Q: How can a binder cover exposed aromatic rings while also satisfying the charged loops beside them? That is the problem at this site on the methyltransferase domain of mouse tRNA methyltransferase 10 homolog C.

The target is: LGWKGVQAMQFGQPLVFDMAYDNYMKPSELQNTVSQLLESEGWNRRNVDPFHIYFCNLKIDSAYHRELVKRYREKWDKLLLTATEKSPVDLFPKDSIIYLTADSPNVMTTFKHDKIYIIGSFVDKNTQTGTSLAKAKRLNIATECLPLDKYLQWEIGNKNLTLDQMIRILLCLKNTGNWEEALKFVPRRKHTG

The starting 63-residue minibinder is: MTKEELVEAAAEALGVKYFFLERAEEKAKKGGEQDLKDFKAFLKRAKKAYELFVKYLKEAEKQ

The predicted pose of the binder on its target:
């Protein structure tokens, strides 16, 4: 029984996956994104203090919705998360929201337990540069990026992380407050330490 | 899931919330505005976890 998930839905800190990016992805990229969402849900469910996961902007019969239902099958209706067509700004006060985007000029210094973090649910492709930052600006909500340059000697590639890497980092940081431990989930091929 | 099993699960969840609440309280004693905001968030969550525990305890007593 997933009791931690039931409790998180009643009083866990929200974490939002924004499902408004289907027009920015090829079908294979969307399938990859959904795989990362499945992994993310799994890591969250196994944590000692899970987030209350929200899938927001999830339109009925969208490509996201069809792929999620396909992958979860009968379990889809039993998942311990909130799936909704509503935007996160319809659910939460704007001043409590922080949109996480690698393009943000504002570097996260500490994990904020009173905030609702949003992750844009799309695969790491350079052709969508700045899309999530622009969306957050249009919604007039705060943004932050992870302090990768501060803690890691970044060598190659872009600083976009997979959705499962993001939630593993956030879960570790939420539980420990330790950036060095949390950033161990960044792939080693992108930095030397 | 029996009502007793629900009570036990709610008690475990409450214990986890109180562990994090205690840590947040210690940080707020020495910290700034964000640490106080974090403490208030943990306090709110612990109160809700306690309310859920009491609810399940009362349901188990109704037989």
């Amino acid at each position: 029984l997933g009791w931690k998930g039931v409790q998180a839905m009643q009083f866990g800190q929200p974490l939002v996956f924004d499902m408004a990016y289907d027009n920015y992805m090829k079908p294979s990229e969307l399938q990859n994104t959904v795989s990362q969402l499945l992994e993310s849900e799994g890591w969250n469910r196994r944590n000692v203090d899970p987030f209350h996961i929200y899938f927001c902007n999830l339109k009925i019969d969208s490509a996201y919705h069809r792929e999620l239902v396909k992958r979860y099958r009968e379990k889809w209706d039993k998942l311990l998360l909130t799936a909704t067509e509503k935007s996160p700004v319809d659910l939460f006060p704007k001043d409590s929201i922080i949109y996480l985007t690698a393009d943000s000029p504002n570097v996260m210094t500490t994990f904020k337990h009173d905030k609702i973090y949003i992750i844009g649910s799309f695969v790491d492709k350079n052709t969508q540069t700045g899309t999530s930052l622009a969306k957050a600006k249009r919604l007039n909500i705060a943004t932050e990026c992870l302090p990768l340059d501060k803690y890691l000697q970044w060598e190659i590639g872009n600083k976009n992380l997979t959705l499962d890497q993001m939630i593993r980092i956030l879960l570790c940081l939420k539980n420990t407050g330790n950036w060095e431990e949390a950033l161990k989930f960044v792939p080693r091929r992108k930095h030397t330490g | 899931m029996t009502k007793e099993e629900l009570v036990e699960a709610a008690a475990e969840a409450l214990g986890v919330k109180y562990f994090f609440l205690e840590r947040a309280e210690e940080k707020a004693k020495k910290g700034g505005e964000q640490d106080l905001k974090d403490f208030k968030a943990f306090l709110k969550r612990a109160k809700k976890a306690y309310e859920l525990f009491v609810k399940y305890l009362k349901e188990a007593e109704k037989q």

A: The binder lays two helices across target Trp3 and Phe11. Helix 1 also reaches target Asp49, and helix 2 meets the target loop from Lys112 to Asp114. All structures and outcomes here are computed predictions, untested by experiment. Each mutant carries swaps in the best binder so far, called the parent.

Q: Would Phe20 to Tyr, Lys44 to Arg and Leu52 to Phe loosen the binder's grip?

A: No, the predicted grip is about the same, so the parent stays. Tyr20 on helix 1 adds a hydrogen bond to target Asn175, and Phe52 on helix 2 reaches target Trp3. Arg44 has no lasting contact, and packing lost elsewhere may offset the gains.

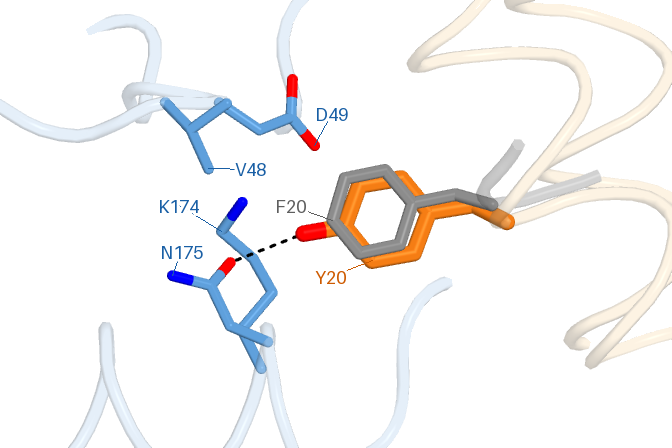
Phe20 to Tyr near target Asp49 and Asn175, with the old side chain gray, the new one orange and target residues blue. Only one of the repeated predictions is pictured each time, with dashes for its possible hydrogen bonds; some don't hold up in repeat predictions, and the text doesn't count them.

Q: How do Ala13 to Asn, Lys17 to Trp and Asp38 to Asn affect the favourability of binding?

A: It is predicted to go down. Trp17 gives up the lysine's salt bridge to target Asp49 and its packing against target Phe11, Asn13 leaves target Gln7, and the binder shifts. Asn38 still holds target His113, so the trouble probably lies in helix 1.

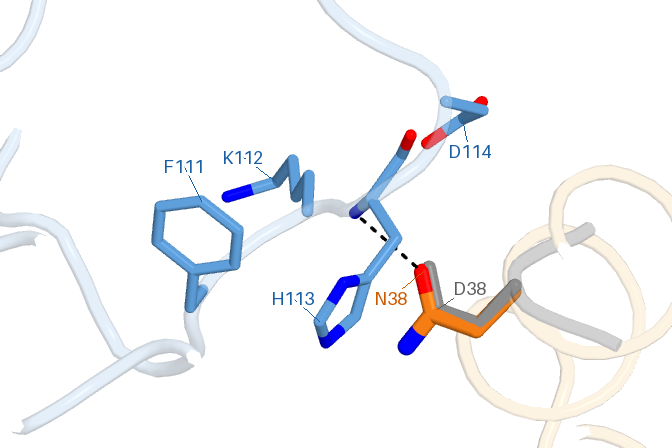
Asp38 to Asn beside target His113 and Asp114.

Q: Do Leu6 to Phe, Lys17 to Tyr and Phe20 to His impair binding?

A: No, predicted binding is left intact, and the parent stays. Phe6 and Tyr17 lose their positions' contacts, and His20 only grazes target Phe11 and Asp49. Binder Glu12 now lies against target Trp3 and hydrogen-bonds to it, which may compensate.

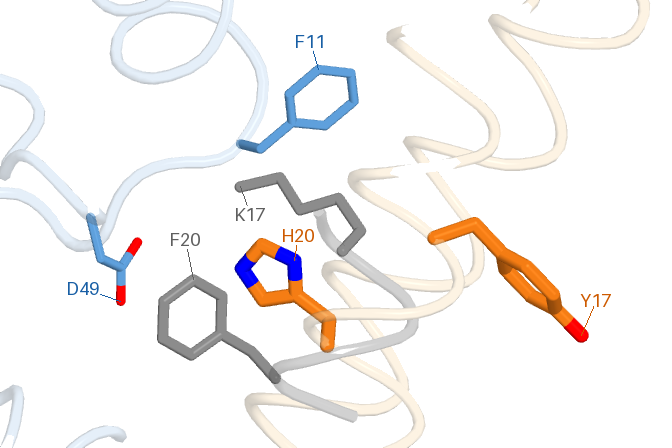
Phe20 to His and Lys17 to Tyr near target Phe11 and Asp49, with the parent overlaid.

Q: What do Ala9 to Glu, Ala41 to Phe and Arg45 to Lys do to the interaction?

A: They loosen it greatly in the prediction, leaving no reliable pose. In the parent, Ala9 sits against target Trp3, Ala41 against target Asp114, and Arg45 bonds to the backbone of target His113. Added charge, added bulk or loss of that bond could each be responsible.

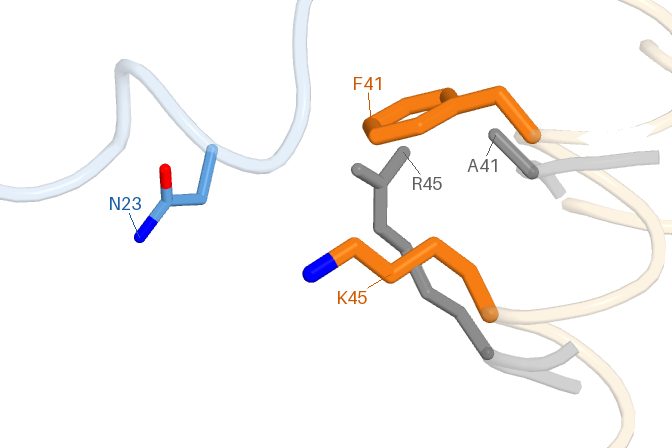
Arg45 to Lys and Ala41 to Phe near target Asn23, with the parent overlaid.

Q: Are Ala10 to Ser, Lys17 to Gln, Asp38 to Ser and Leu52 to Asn beneficial, detrimental or neutral?

A: Neutral, as modelled, so none is kept. Gln17 replaces the salt bridge to target Asp49 with a hydrogen bond, Ser38 retains the backbone bond to target His113, and Asn52 trades packing for bonds to target Gln7 and Gln10. Ser10 remains peripheral. These polar replacements seem adequate.

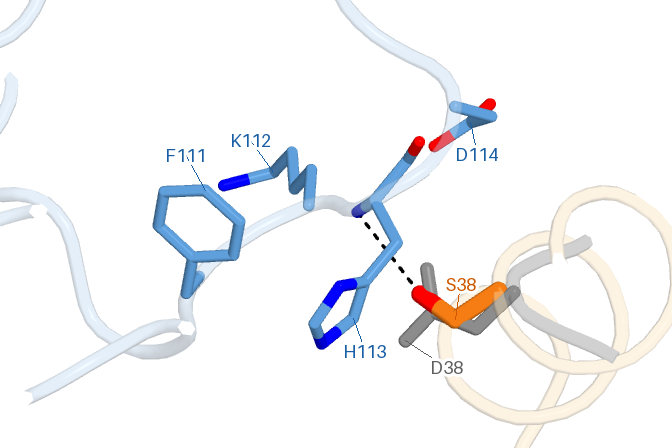
Asp38 to Ser beside target His113 and Asp114.

Q: Would the binder lose grip with Glu5 to Ile, Gln34 to Trp, Leu52 to Asn and Tyr56 to Phe?

A: Yes, its predicted grip loosens sharply, and its placement becomes uncertain. Positions 5 and 56 have little or no contact in the parent, and Asn52 is tolerated in the previous mutant. Suspicion falls on replacing Gln34, whose amide suits its hydrogen bond to target Asp114.

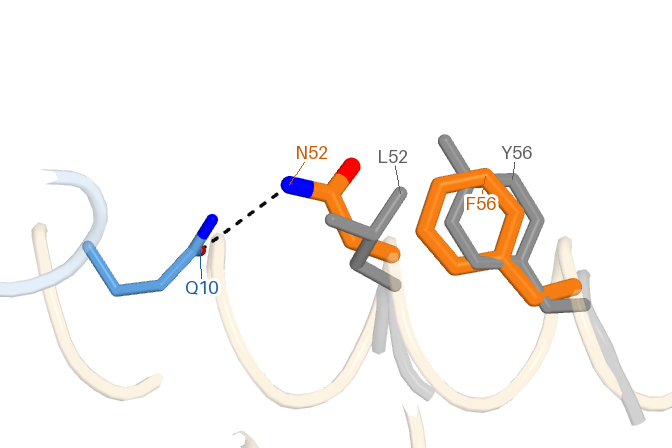
Leu52 to Asn and Tyr56 to Phe near target Gln10, with the parent overlaid.

Q: How does favourability respond to Val16 to Arg, Asp38 to Glu and Lys48 to Glu?

A: Computed favourability falls steeply, with no dependable pose to inspect. Arg16 puts a charge where valine meets target Val48, and Glu48 replaces a lysine resting on target Phe11. The longer Glu38 might also worsen repulsion from target Asp114.

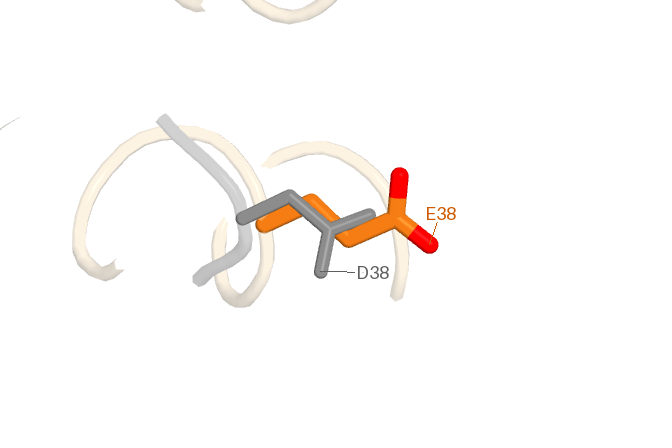
Asp38 to Glu, with the parent overlaid on the mutant's pose.

Q: Is binding impaired by Ala9 to Trp, Phe20 to Ser, Lys48 to Tyr and Tyr56 to Met?

A: Yes, predicted binding is impaired. Tyr48 gains hydrogen bonds to target Gln7 and Gln10, and Met56 reaches target Trp3 and Lys4. However, position 9 moves from target Trp3 to Ala8, and little Ser20 loses the ring's packing against target Asp49 and Asn175. The helix 1 losses may outweigh the helix 2 gains.

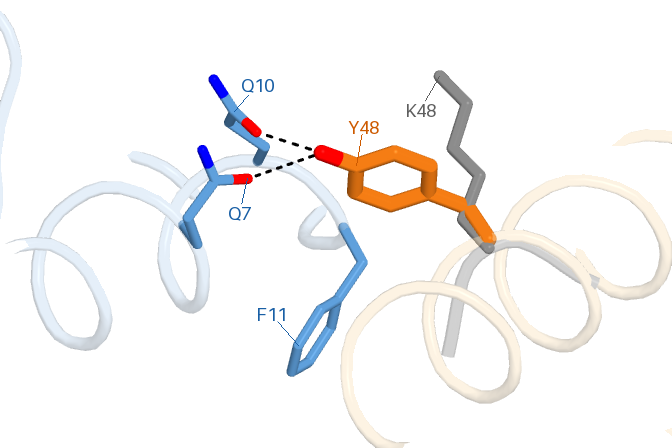
Lys48 to Tyr beside target Gln7, Gln10 and Phe11.

Q: Say what Lys17 to Phe, Gln34 to Glu, Asp38 to Glu and Lys58 to Arg do to the interaction.

A: They loosen the modelled interaction severely, and no trustworthy pose emerges. Both glutamates would face the loop carrying target Asp114, while Phe17 cannot form a salt bridge with target Asp49. A poorer charge match is plausible. Position 58 is off the parent's interface.

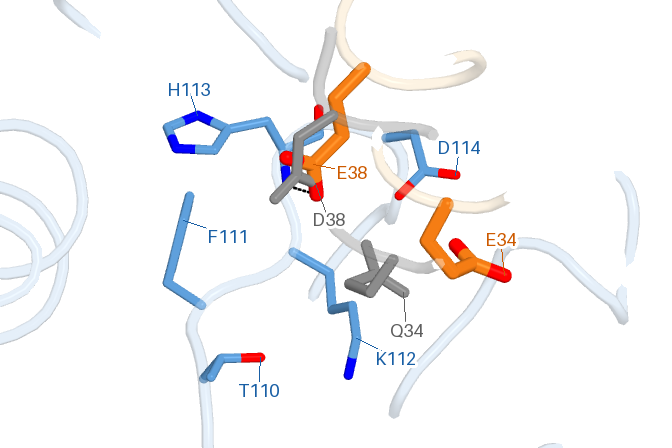
Asp38 to Glu and Gln34 to Glu near target Lys112, His113 and Asp114.

Q: Which label fits Glu12 to Val, Lys17 to Ser and Phe20 to Tyr: beneficial, detrimental or neutral?

A: Beneficial in the prediction, and this mutant becomes the parent. Val12 gives target Trp3 a nonpolar partner where glutamate has no stable contact. Ser17 lets go of target Asp49, but the Tyr20 hydroxyl bonds to it and binder Phe19 settles against it. Binder Val16 moves onto target Gln7 and Phe11. No single swap can take the credit.

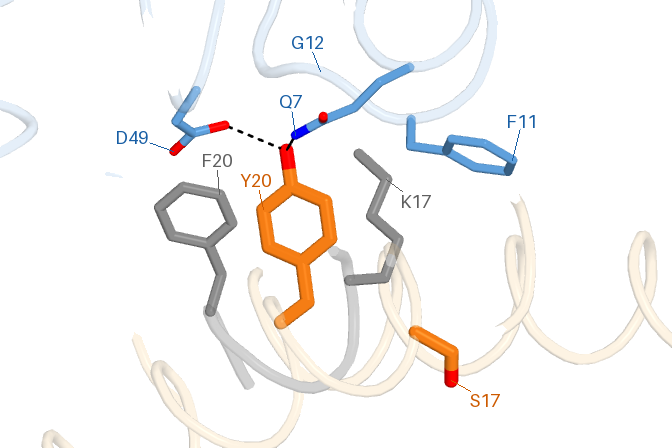
Phe20 to Tyr and Lys17 to Ser near target Phe11 and Asp49, with the previous parent overlaid.

Q: Would Phe19 to Asn and Tyr20 to His cost the binder grip?

A: Yes, the expected grip is far looser. His20 still hydrogen-bonds to target Asp49, but Asn19 loses contact with that residue, and binder Val16 leaves target Gln7 and Phe11. The ring at 19 may help seat helix 1.

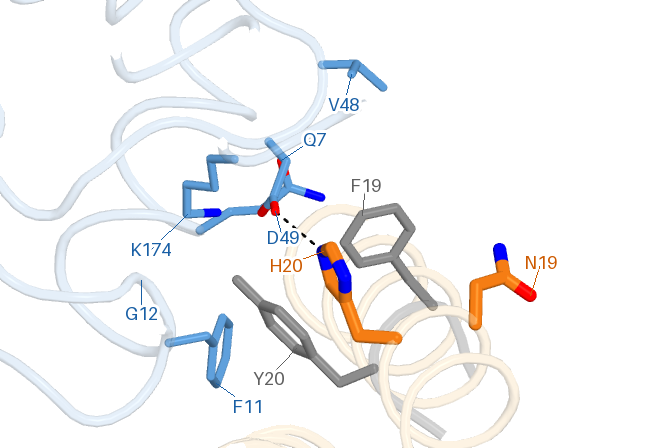
Tyr20 to His and Phe19 to Asn near target Phe11, Val48 and Asp49.

Q: What happens to favourability with Val12 to Met and Phe19 to Tyr?

A: It is essentially unaffected in the prediction, so the parent stays. Met12 covers target Trp3 and Lys4, while Tyr19 keeps a ring against target Asp49 and adds a hydrogen bond. The extra contacts bring no evident gain.

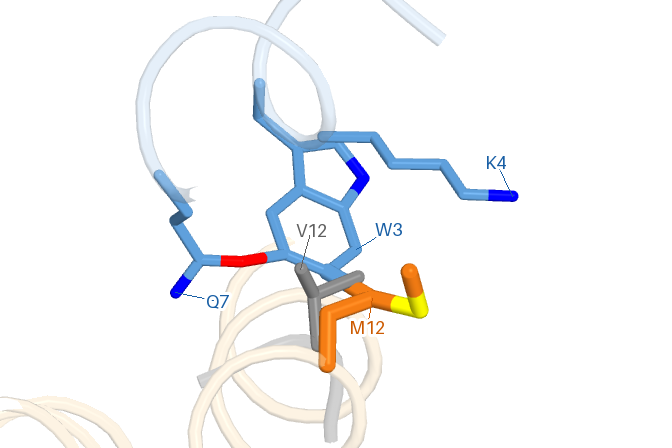
Val12 to Met beside target Trp3, Lys4 and Gln7.

Q: Do Val16 to Ala and Leu52 to Phe impair binding?

A: No, predicted binding improves slightly, and both enter the parent. Ala16 loses target Gln7, but both positions still touch target Phe11. Binder Tyr20 now meets that ring too, and binder Tyr56 bonds to target Gln10, suggesting a subtly better fit.

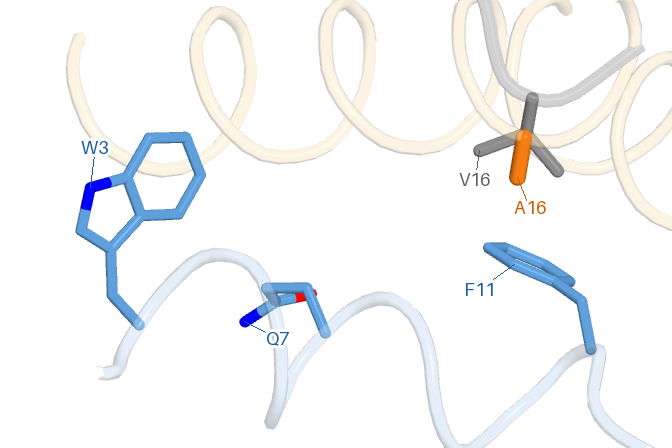
Val16 to Ala near target Trp3, Gln7 and Phe11.

Q: What do Phe19 to Asn and Gln34 to Met do to the interaction?

A: They are predicted to loosen it greatly. Asn19 again loses target Asp49, while Met34 stays against target Lys112 but lacks the hydrogen bond to target Asp114. Each helix gives up a contact with an acidic loop, and either loss could matter.

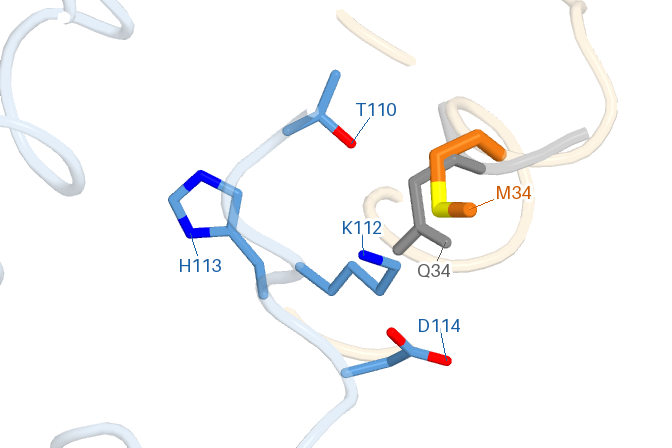
Gln34 to Met beside target Lys112 and Asp114.

Q: Are Ala16 to Met and Leu43 to Lys beneficial, detrimental or neutral?

A: Detrimental, as computed. The binder shifts, Met16 leaves target Phe11 and merely brushes target Val48, and binder Phe19 and Tyr20 lose contacts with target Asp49. Position 43 has no steady target partner, so any effect of its new charge is probably indirect.

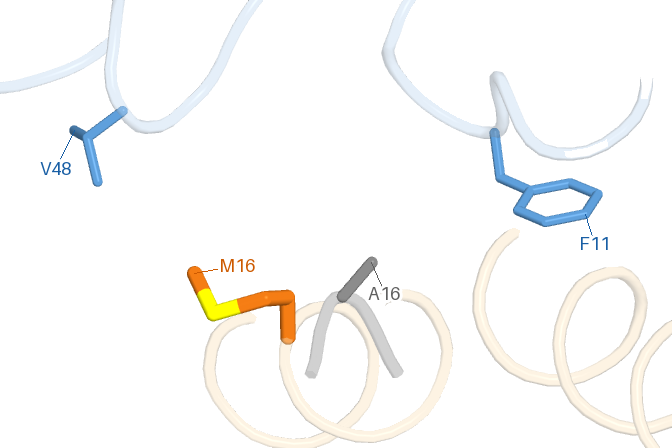
Ala16 to Met near target Phe11 and Val48.

Q: Would grip loosen with Val12 to Ile, Arg23 to Lys and Phe52 to Lys?

A: No, the modelled grip holds, and the parent stays. Ile12 keeps most of valine's contacts, and Lys52 still lies on target Phe11, presumably through its hydrocarbon stem. Lys23 loses the arginine's salt bridge to target Asp49 and backbone bond to target Lys174, apparently at little cost.

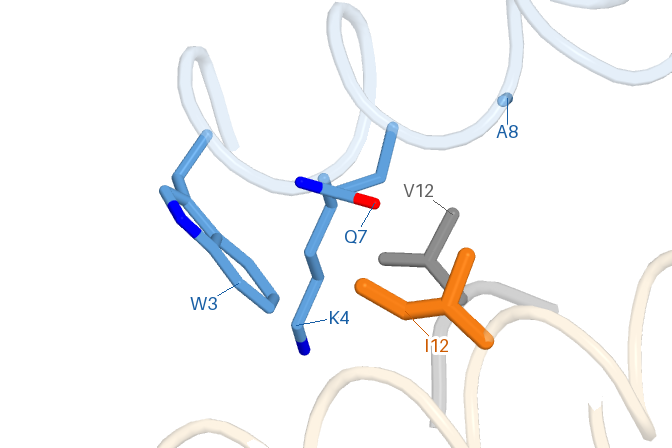
Val12 to Ile beside target Trp3, Lys4, Gln7 and Ala8.

Q: How is favourability affected by Ala16 to Met, Phe39 to Ala, Lys48 to Val and Glu61 to Arg?

A: Predicted favourability rises slightly, making this the parent. Here Met16 spans target Ala8 and Phe11, and binder Arg45 gains target Gly12. Val48 gives up a backbone bond to target Gln10, while positions 39 and 61 stay off the interface. Met16 sits differently than it does alongside Lys43, so its fit seems to depend on the accompanying swaps.

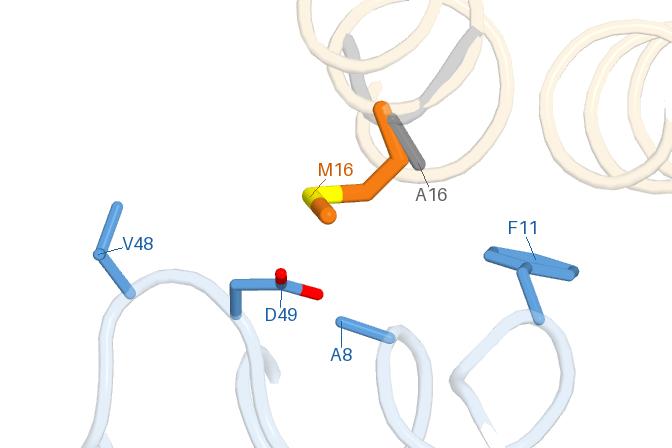
Ala16 to Met near target Ala8, Phe11, Val48 and Asp49.

Q: Do Val12 to Tyr and Ala49 to Ile impair binding?

A: Yes, binding is predicted to suffer. Tyr12 gains target Trp3 but loses target Ala8. Ile49 still touches target Phe11, whereas binder Ala13 and Met16 come away from it. The larger side chains may prop helix 1 off that ring.

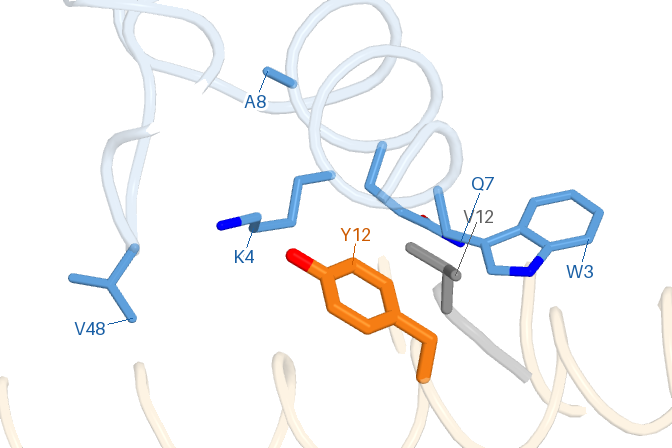
Val12 to Tyr near target Trp3, Lys4, Gln7 and Ala8.

Q: Which design comes out best overall?

A: The current parent, which is predicted to bind far better than the start. It carries Glu12 to Val, Val16 to Met by way of Ala, Lys17 to Ser, Phe20 to Tyr, Phe39 to Ala, Lys48 to Val, Leu52 to Phe and Glu61 to Arg.

Its sequence is: MTKEELVEAAAVALGMSYFYLERAEEKAKKGGEQDLKDAKAFLKRAKVAYEFFVKYLKEARKQ

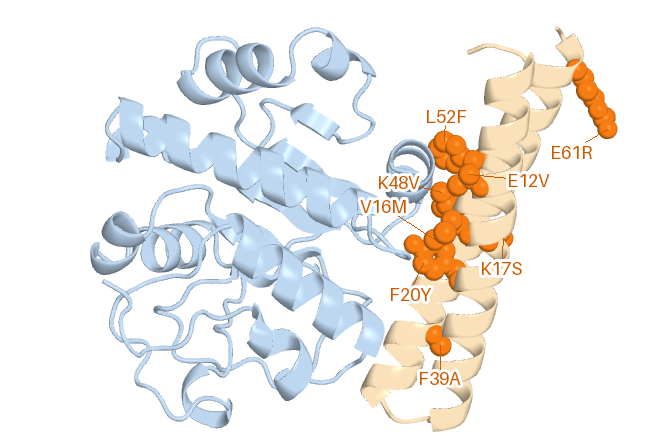
The final complex, with the target pale blue, the binder pale orange and side chains that differ from the start as orange spheres.

Q: What does this target want from a binder?

A: The predictions favour nonpolar cover for the target helix bearing Trp3 and Phe11, although swaps always come in groups, so individual preferences are inferred. On the binder, that means alanines at 9, 13 and 49, valine or another nonaromatic hydrophobe at 12, and alanine or, in a suitable setting, methionine at 16. Position 52 is permissive, with phenylalanine in the best design.

At the loops, they favour an aromatic ring at binder position 19 and tyrosine at 20 against target Asp49. On helix 2, they favour keeping Gln34 bonded to target Asp114, Ala41 small, and Arg45 with aspartate or serine at 38 bonded to the backbone of target His113.

The changes to avoid are those seen only in mutants predicted to bind worse, notably asparagine at 19, glutamate at 38, replacement of Gln34, tyrosine at 12, and larger side chains at the interface alanines 9, 13, 41 and 49.